Substitutions in an antibody Fv against a Microviridae nonstructural protein

The site on this nonstructural protein, from an unclassified member of the Microviridae, posed a mixed chemical problem. Arginines and a glutamate lay close to exposed hydrophobic side chains, so a binder had to cover nonpolar surface while accommodating charges of both signs. All structures here were predicted, and every judgement of binding came from scoring their interfaces rather than from measurement.

Target sequence: MKLMVFTVYDSAVGAHLQPFFSRSMGEAIRSFQDACNDPQTNFNKHSMDYTLFLLGTFDDAGGVFDTSPPERVSSALELIIKPDSPRTPAPWDADPKIKIGQR

Starting Fv: VH: EVQLVESGGGLVQPGRSLRLSCTASGFTFSDNDLSWVRQAPGKGLEWVAEIFDHKKYSHTEYAESVKGRFTISRDDSKSIVYLQMNSLRTEDTALYYCTRVKYYFDLREMQFFSYFDVWGKGTTVTVSS VL: DIQMTQSPSSVSASVGDRVTITCRASQSISSYLNWYQQKPGKAPKLLIYAASNLQSGVPSRFSGSGSGTDFTLTISSLQPEDFASYFCQQSYSYPNTFGGGTKVEME

Predicted complex (target, then binder):
Amino acid sequence: MKLMVFTVYDSAVGAHLQPFFSRSMGEAIRSFQDACNDPQTNFNKHSMDYTLFLLGTFDDAGGVFDTSPPERVSSALELIIKPDSPRTPAPWDADPKIKIGQR
Amino acid sequence: EVQLVESGGGLVQPGRSLRLSCTASGFTFSDNDLSWVRQAPGKGLEWVAEIFDHKKYSHTEYAESVKGRFTISRDDSKSIVYLQMNSLRTEDTALYYCTRVKYYFDLREMQFFSYFDVWGKGTTVTVSS
Amino acid sequence: DIQMTQSPSSVSASVGDRVTITCRASQSISSYLNWYQQKPGKAPKLLIYAASNLQSGVPSRFSGSGSGTDFTLTISSLQPEDFASYFCQQSYSYPNTFGGGTKVEME
Repeated sequence: MKLMVFTVYDSAVGAHLQPFFSRSMGEAIRSFQDACNDPQTNFNKHSMDYTLFLLGTFDDAGGVFDTSPPERVSSALELIIKPDSPRTPAPWDADPKIKIGQR
Repeated sequence: EVQLVESGGGLVQPGRSLRLSCTASGFTFSDNDLSWVRQAPGKGLEWVAEIFDHKKYSHTEYAESVKGRFTISRDDSKSIVYLQMNSLRTEDTALYYCTRVKYYFDLREMQFFSYFDVWGKGTTVTVSS
Repeated sequence: DIQMTQSPSSVSASVGDRVTITCRASQSISSYLNWYQQKPGKAPKLLIYAASNLQSGVPSRFSGSGSGTDFTLTISSLQPEDFASYFCQQSYSYPNTFGGGTKVEME
């Protein structure tokens, strides 16, 4: 079976946390998103510091890694779910092709 | 109140098709992943299919027993998940549940977990001649 | 596929009894195991996720333990509403697989 291999980078420390496995990209993203929205976690409290990276795959039948340069998946800040609120429309709200991808 | 309501079940002959629907309410549908689990009469639970859809990442997963015959899809504007069931067989006879997939990240062990936290009441599919 | 073997297939017990249900995986699944309760004519309900975490709203008399291949669901003092079927399920690899179930019934 192939597992995907991920890390979370902590920019405040300048290091990646211990790598971990997930059976799919979707589960990794959703799990990280849920952690980022839990007020008890450092991912929520320091969301500007944490970024999810994909490192490759691991085949547990053969014991073989297939690695690549780290691929940025998403930051904790990007995954924070914000409640709806009344606001003046911003340019990115008025044009769905424009994304605000900075911190 | 979080709810999942299945519909579209019925009696069909082998080789025919049927489409199930699962209507969701009480949560932000686009932020959640959905799954189908079935239970044959007097039998245990069997996972059928799961759909992930998040920004630029999406995919589907299927049990081997339904791969190539069943298709899971979603319409976020209607808060509906579908299960298109083609080439139905008698062994597909079951009560079909829609479920919501939830996640837990154990930061201590750096492990992701998933589970089915909300279940609908199910819709019955009977495949017989 | 990872096979999940539950035992016993049924157990007769009385209110107040301690009930233990086991689940064995055909390979190590770490702590990727969930427990569900199903009452007759009802949908399953989540009890425990990730081997030992109690779902919100589930009574503290339910507990889970284990890792690797061997897992246990314990009901410390059986209540009338606990007569039901119980299923384990692994989320370590696709496809998700369930145990065959354990029916807890009144003696």

Binder residues carry the prefix HC (heavy chain) or LC (light chain), and unprefixed residues belong to the target. Numbering is sequential along each chain. Each variant was built on and compared with the reference, the best design up to that point, beginning with the starting Fv.

1. HC E50S and HC Y57L changed CDR-H2, where the glutamate had sat near the like-charged target E27 and the tyrosine had rested on M25, I29 and V73. The modelled interaction became weaker, and the reference stood. No reliable pose emerged. Losing the aromatic ring may have outweighed any relief of repulsion, but the two effects were not separated.

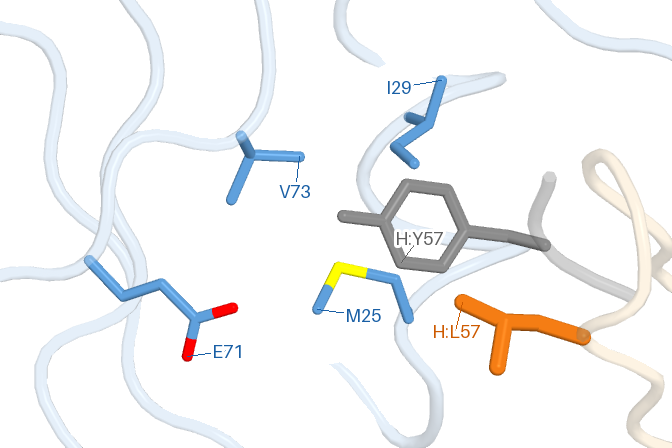
HC Y57L beside target M25, I29, E71 and V73, with the old side chain gray, the new one orange and target residues blue. Each close-up shows one of several predicted models, with close polar atoms joined by dashes; the text follows the consensus of the predictions, so the two can differ.

2. HC D33S replaced a CDR-H1 aspartate that lay against target R30 and formed a salt bridge with it. This weakened the modelled interaction. The variant could not be placed with confidence, but a neutral serine would be expected to leave the arginine's charge less well compensated.

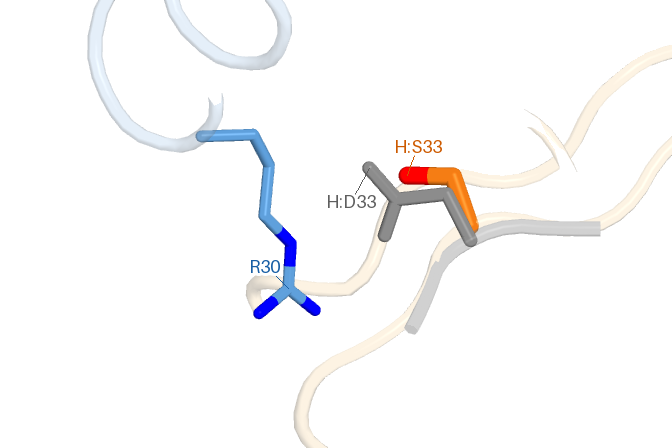
HC D33S near target R30, with the variant laid onto the earlier design's pose.

3. In CDR-H3, HC Y103T exchanged a tyrosine that covered target E27 and R30. A weaker modelled interaction followed. The binding geometry was uncertain, though a short, branched threonine probably could not span those long side chains as the ring had.

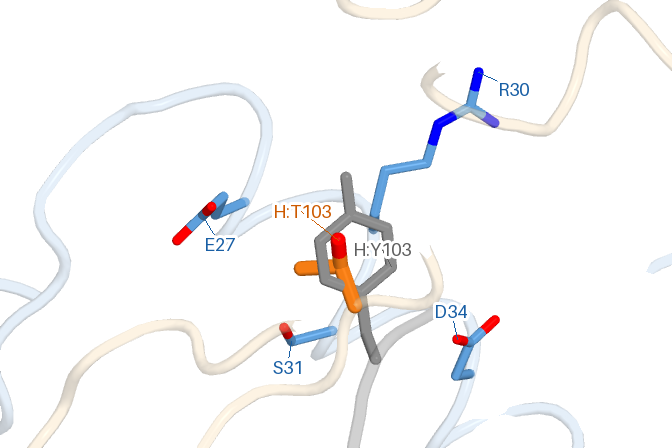
HC Y103T with target E27, R30, S31 and D34, the variant laid onto the earlier design's pose.

4. HC D31N in CDR-H1 and HC D53E in CDR-H2 replaced aspartates whose backbones hydrogen-bonded to target R30. The modelled interaction grew stronger, and this variant became the reference. HC N31 now leaned on I81, while HC E53 kept the backbone bond. Elsewhere, HC Y57 gained a hydrogen bond to E71, LC Y94 lost one to E27, and HC H54 came away from R30. A better fit of the two loops was plausible, but neither substitution could be credited alone.

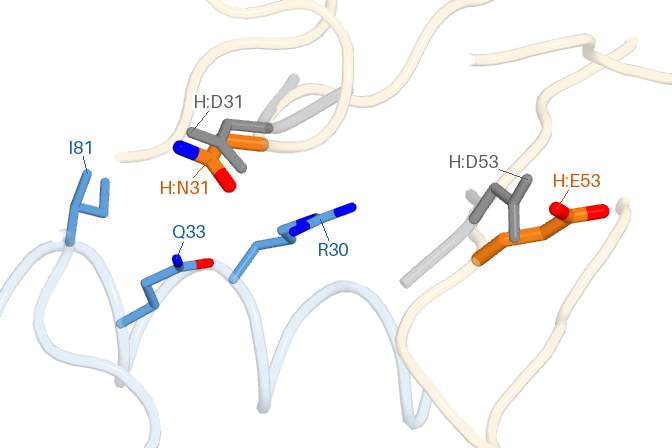
HC D31N and HC D53E beside target R30, Q33 and I81.

5. LC N96Q lengthened a CDR-L3 side chain that hydrogen-bonded to target R23. The modelled interaction was weaker than that of the reference. Glutamine merely lay against R23, the pose shifted, and hydrogen bonds from HC S114 to E27 and from the LC S93 backbone to R23 disappeared. The extra methylene seemed to disrupt a closely spaced polar network.

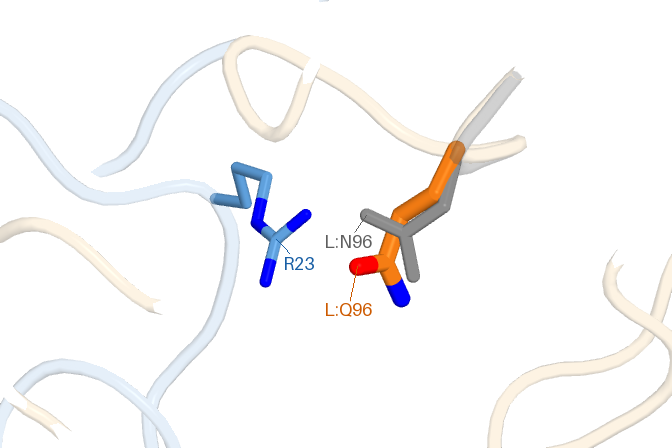
LC N96Q at target R23, with the old binder laid onto the new pose.

6. HC F112P replaced a CDR-H3 phenylalanine that contacted target F20, S22, E27, A28 and S31. The modelled interaction became much stronger, making this variant the reference. Proline touched only F20, S22 and E27. HC H59 gained a hydrogen bond to the G26 backbone, while the HC S30 backbone lost its bond to R30. Since the smaller residue covered less, the benefit may have come from stiffening the loop or relieving crowding.

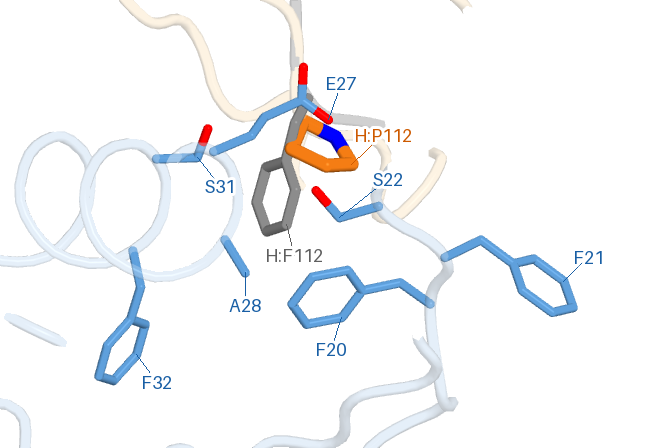
HC F112P among target F20, F21, S22, E27, A28, S31 and F32.

7. HC Y103W and HC F105L altered two CDR-H3 aromatics, the first lying on target E27, R30 and S31, the second on F20, S31, A35 and F43. Together they weakened the modelled interaction greatly. Tryptophan kept the tyrosine's partners, but leucine reached neither F20 nor F43. That lost aromatic packing was a likely cost, unrepaid by a new salt bridge from HC K102 to D34, although the tryptophan's bulk could also have contributed.

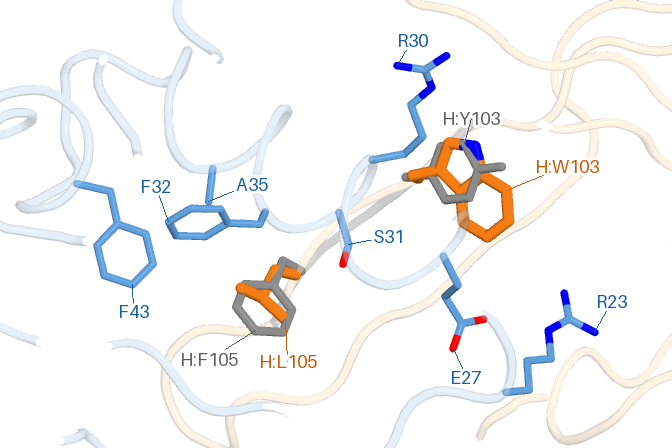
HC Y103W and HC F105L with target R23, E27, R30, S31, F32, A35 and F43.

8. HC P112F restored phenylalanine where proline met target F20, S22 and E27, and LC Y92D replaced a CDR-L3 tyrosine resting on M1. The result was a much weaker modelled interaction. In a shifted pose, the phenylalanine also reached F21 and S31, the aspartate only grazed M1 and R23, and HC F105 left A35 and F43. Variant 6 suggested that the reversion was costly in itself, leaving the aspartate's share unknown.

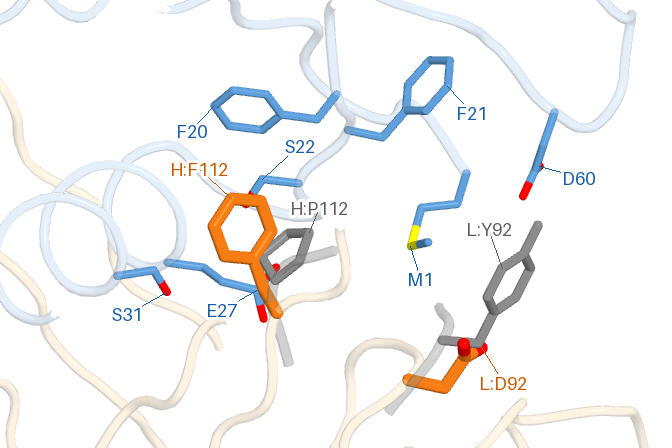
HC P112F and LC Y92D with target M1, F20, F21, S22, E27, S31 and D60.

9. HC N31P was paired with HC E53H. In this reference the asparagine only brushed target R30, Q33 and I81, and the glutamate's backbone bonded to R30. The modelled interaction lost strength. Both new residues made backbone hydrogen bonds to R30, but packing was lost between HC D33 and R30 and between HC F105 and F43, suggesting an indirect cost from either or both substitutions.

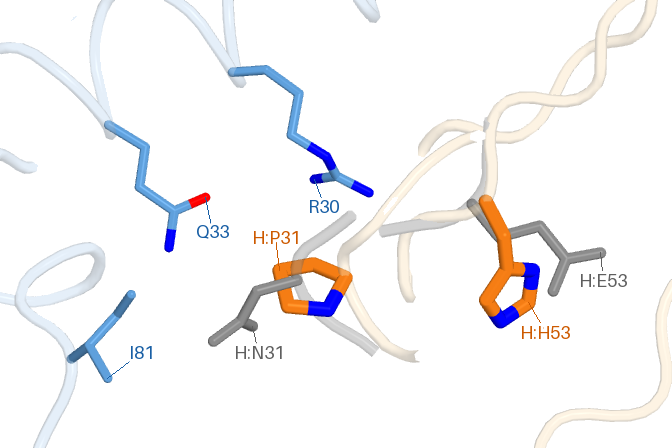
HC N31P and HC E53H near target R30, Q33 and I81.

10. HC Y103D and LC Y94D put aspartates in place of tyrosines, one covering target E27, R30 and S31, the other, in CDR-L3, lying along R23. The modelled interaction weakened sharply. No dependable pose was obtained. Removing both rings, and perhaps placing a negative charge near E27, offered a possible explanation.

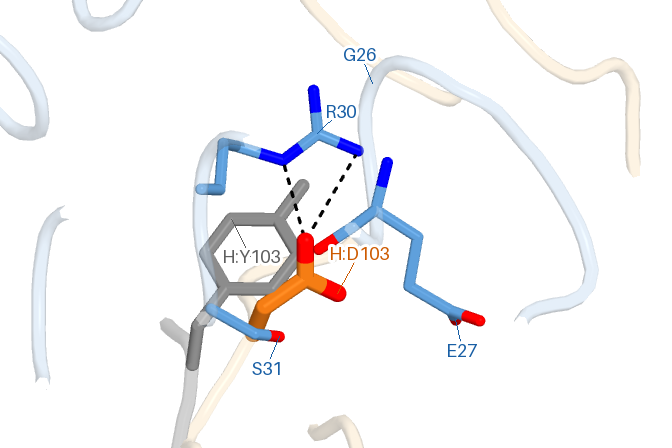
HC Y103D with target G26, E27, R30 and S31.

11. HC F52E replaced a CDR-H2 ring seated on target G26, I29 and R30, while LC Y94D again replaced the tyrosine along R23. This pair left the modelled interaction far weaker. The glutamate hydrogen-bonded to S24 and the aspartate formed a salt bridge with R23, but the pose moved and the LC S91 backbone lost its bond to R23. The new polar contacts apparently could not make up for the missing aromatic surfaces.

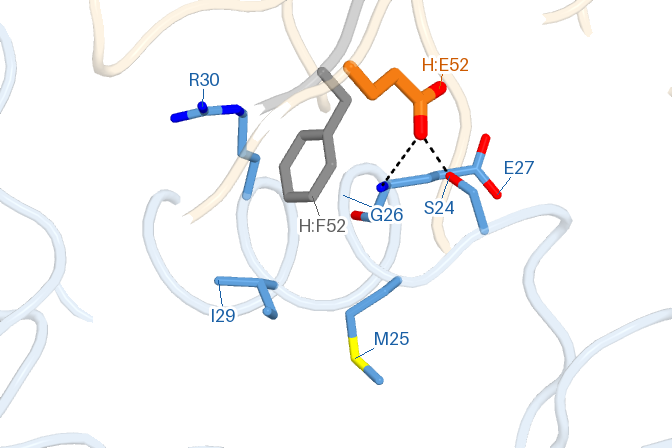
HC F52E beside target S24, M25, G26, E27, I29 and R30.

12. HC F52N changed only the phenylalanine over target G26, I29 and R30. The modelled interaction came out weaker. Asparagine retained just G26, and the nearby HC Y57 and HC H59 lost their hydrogen bonds. Because glycine leaves the helix surface open, a broad hydrophobic ring probably fitted there better than either polar replacement.

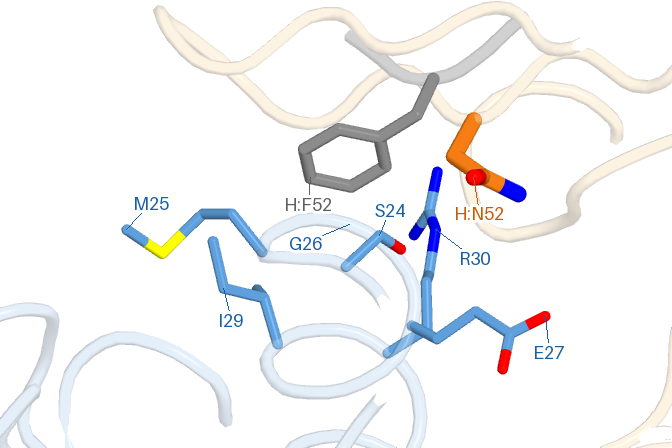
HC F52N beside target S24, M25, G26, E27, I29 and R30.

13. LC S91W enlarged a CDR-L3 serine whose backbone hydrogen-bonded to target R23. The substitution weakened the modelled interaction. Tryptophan kept that bond and added packing against R23 and E27, yet HC F105 lost A35 and F43, and HC P112 lost S22. The indole may have gained its own contacts by displacing CDR-H3.

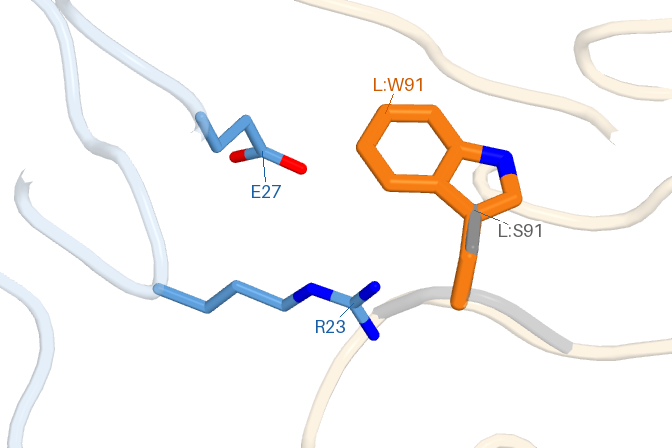
LC S91W next to target R23 and E27.

14. HC D33F and HC E53R removed two acidic residues at target R30, the first salt-bridged to it and the second bonded through its backbone. The modelled interaction became far weaker. Phenylalanine settled on G26, and the new arginine found no consistent partner. As variant 2 had suggested, losing the salt bridge was probably costly, and added positive charge may have compounded it.

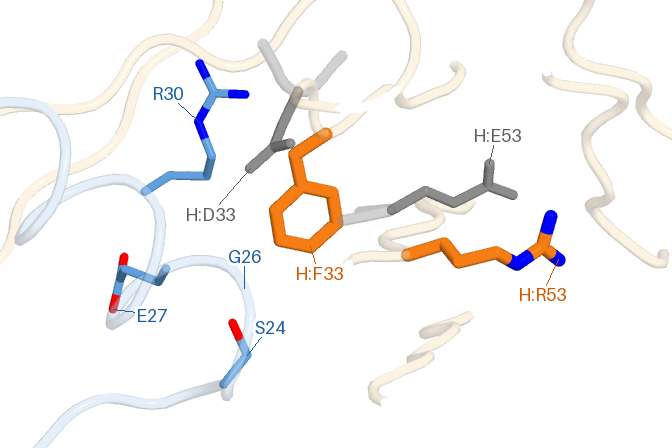
HC D33F and HC E53R with target S24, G26, E27 and R30.

15. LC Y94P placed proline where tyrosine had flanked target R23. On its own, this made the modelled interaction much weaker. Proline touched both M1 and R23, but HC H59 lost its bond to G26 and HC F105 came off F43. The local contacts did not explain so large a drop; a change in CDR-L3 shape or poorer cover for the arginine might have been responsible.

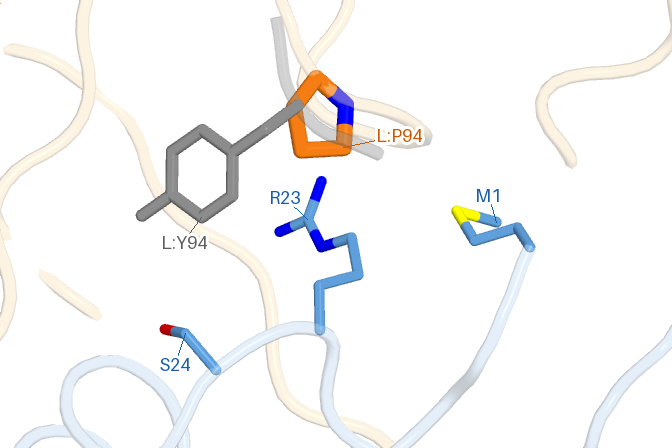
LC Y94P near target M1, R23 and S24.

16. HC H54E replaced a CDR-H2 histidine lying on target I29, and HC F113L a CDR-H3 residue at the fringe of E27 and S31. Strength fell steeply in the modelled interaction. Glutamate traded the I29 contact for a salt bridge to R30, leucine stayed peripheral, and the HC H59 bond to G26 and the HC F105 contact with F43 were lost. Either uncovering I29 or losing a ring that supported CDR-H3 could have mattered.

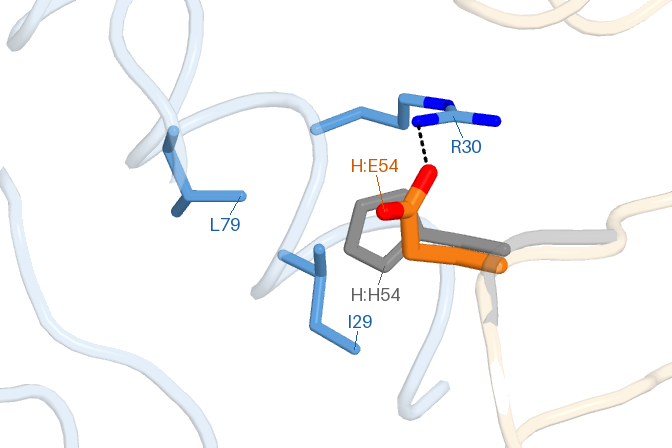
HC H54E with target I29, R30 and L79.

17. HC N31R introduced a long, charged side chain where asparagine had skimmed target R30, Q33 and I81. The modelled interaction was essentially unchanged, and the reference was kept. Arginine bonded through its backbone to Q33, hydrogen-bonded to the L79 backbone and rested on I81. At this edge of the site, the cost of ordering and desolvating it may have cancelled those gains.

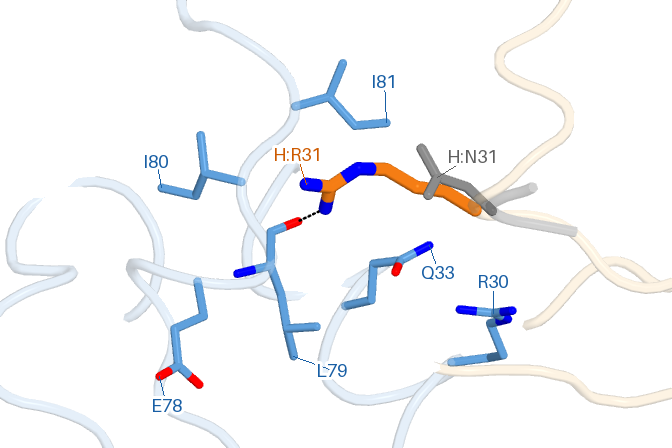
HC N31R among target R30, Q33, E78, L79, I80 and I81.

18. HC K55H changed a CDR-H2 lysine in marginal contact with target E78, and HC P112L replaced the proline against F20, S22 and E27. The modelled interaction got weaker. Histidine held no stable contact, while leucine extended to A28 and S31, as the original phenylalanine had. This fitted a preference for compact, rigid proline, although the histidine's effect was not isolated.

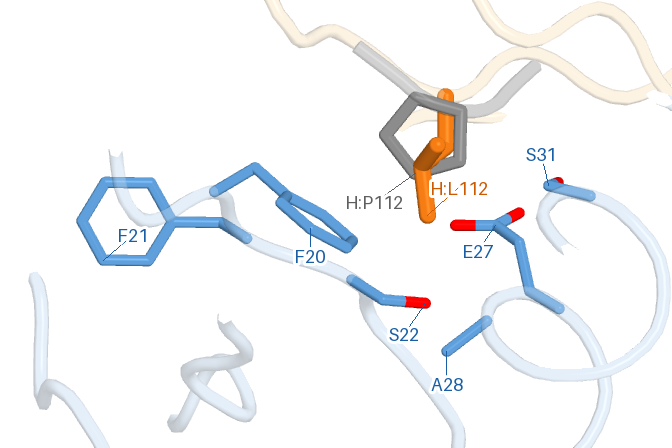
HC P112L with target F20, F21, S22, E27, A28 and S31.

The best design overall was variant 6, which carried HC D31N, HC D53E and HC F112P. Its interface was predicted with confidence, and its modelled interaction was much stronger than that of the starting Fv.

Final Fv: VH: EVQLVESGGGLVQPGRSLRLSCTASGFTFSNNDLSWVRQAPGKGLEWVAEIFEHKKYSHTEYAESVKGRFTISRDDSKSIVYLQMNSLRTEDTALYYCTRVKYYFDLREMQPFSYFDVWGKGTTVTVSS VL: DIQMTQSPSSVSASVGDRVTITCRASQSISSYLNWYQQKPGKAPKLLIYAASNLQSGVPSRFSGSGSGTDFTLTISSLQPEDFASYFCQQSYSYPNTFGGGTKVEME

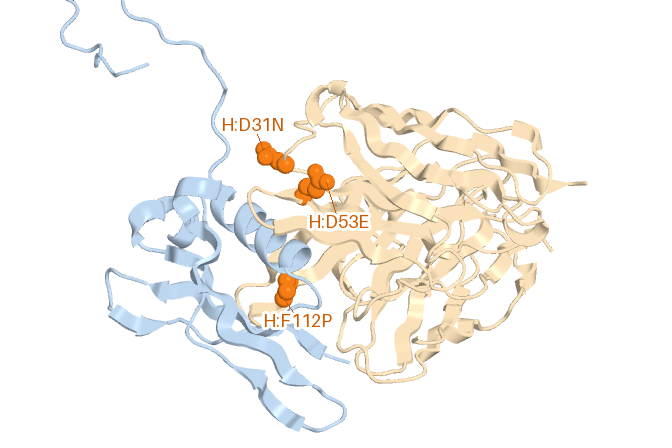
The whole final complex, with the target pale blue, the binder pale orange and side chains that differ from the start shown as orange spheres.

Taken together, the predictions favored giving each of the site's two central arginines both polar partners and aromatic cover. At target R30, this meant a carboxylate at HC D33, the backbone of HC E53, and the rings of HC F52 and HC Y103 along the helix. At R23, it meant the short amide of LC N96, the backbones of LC S91 and LC S93, and the ring of LC Y94, with HC S114 bonding to both R23 and E27.

On the hydrophobic surface, the favored design placed HC F105, HC L107 and HC M110 over the patch around target F20 and F43, and HC Y57 over M25, I29 and V73. Many weaker variants lost the contact between HC F105 and F43, although neither HC F105 nor HC Y57 was substituted alone. The clearest gain came from a compact proline at HC position 112, while HC position 31 accepted asparagine or arginine about equally.

The predictions disfavored removing the acid that paired with R30, replacing the central aromatics with small or polar residues, and adding bulk at LC positions 91 and 96. Extra contacts, even salt bridges, did not reliably strengthen the modelled interaction, particularly when neighbouring loops lost their fit.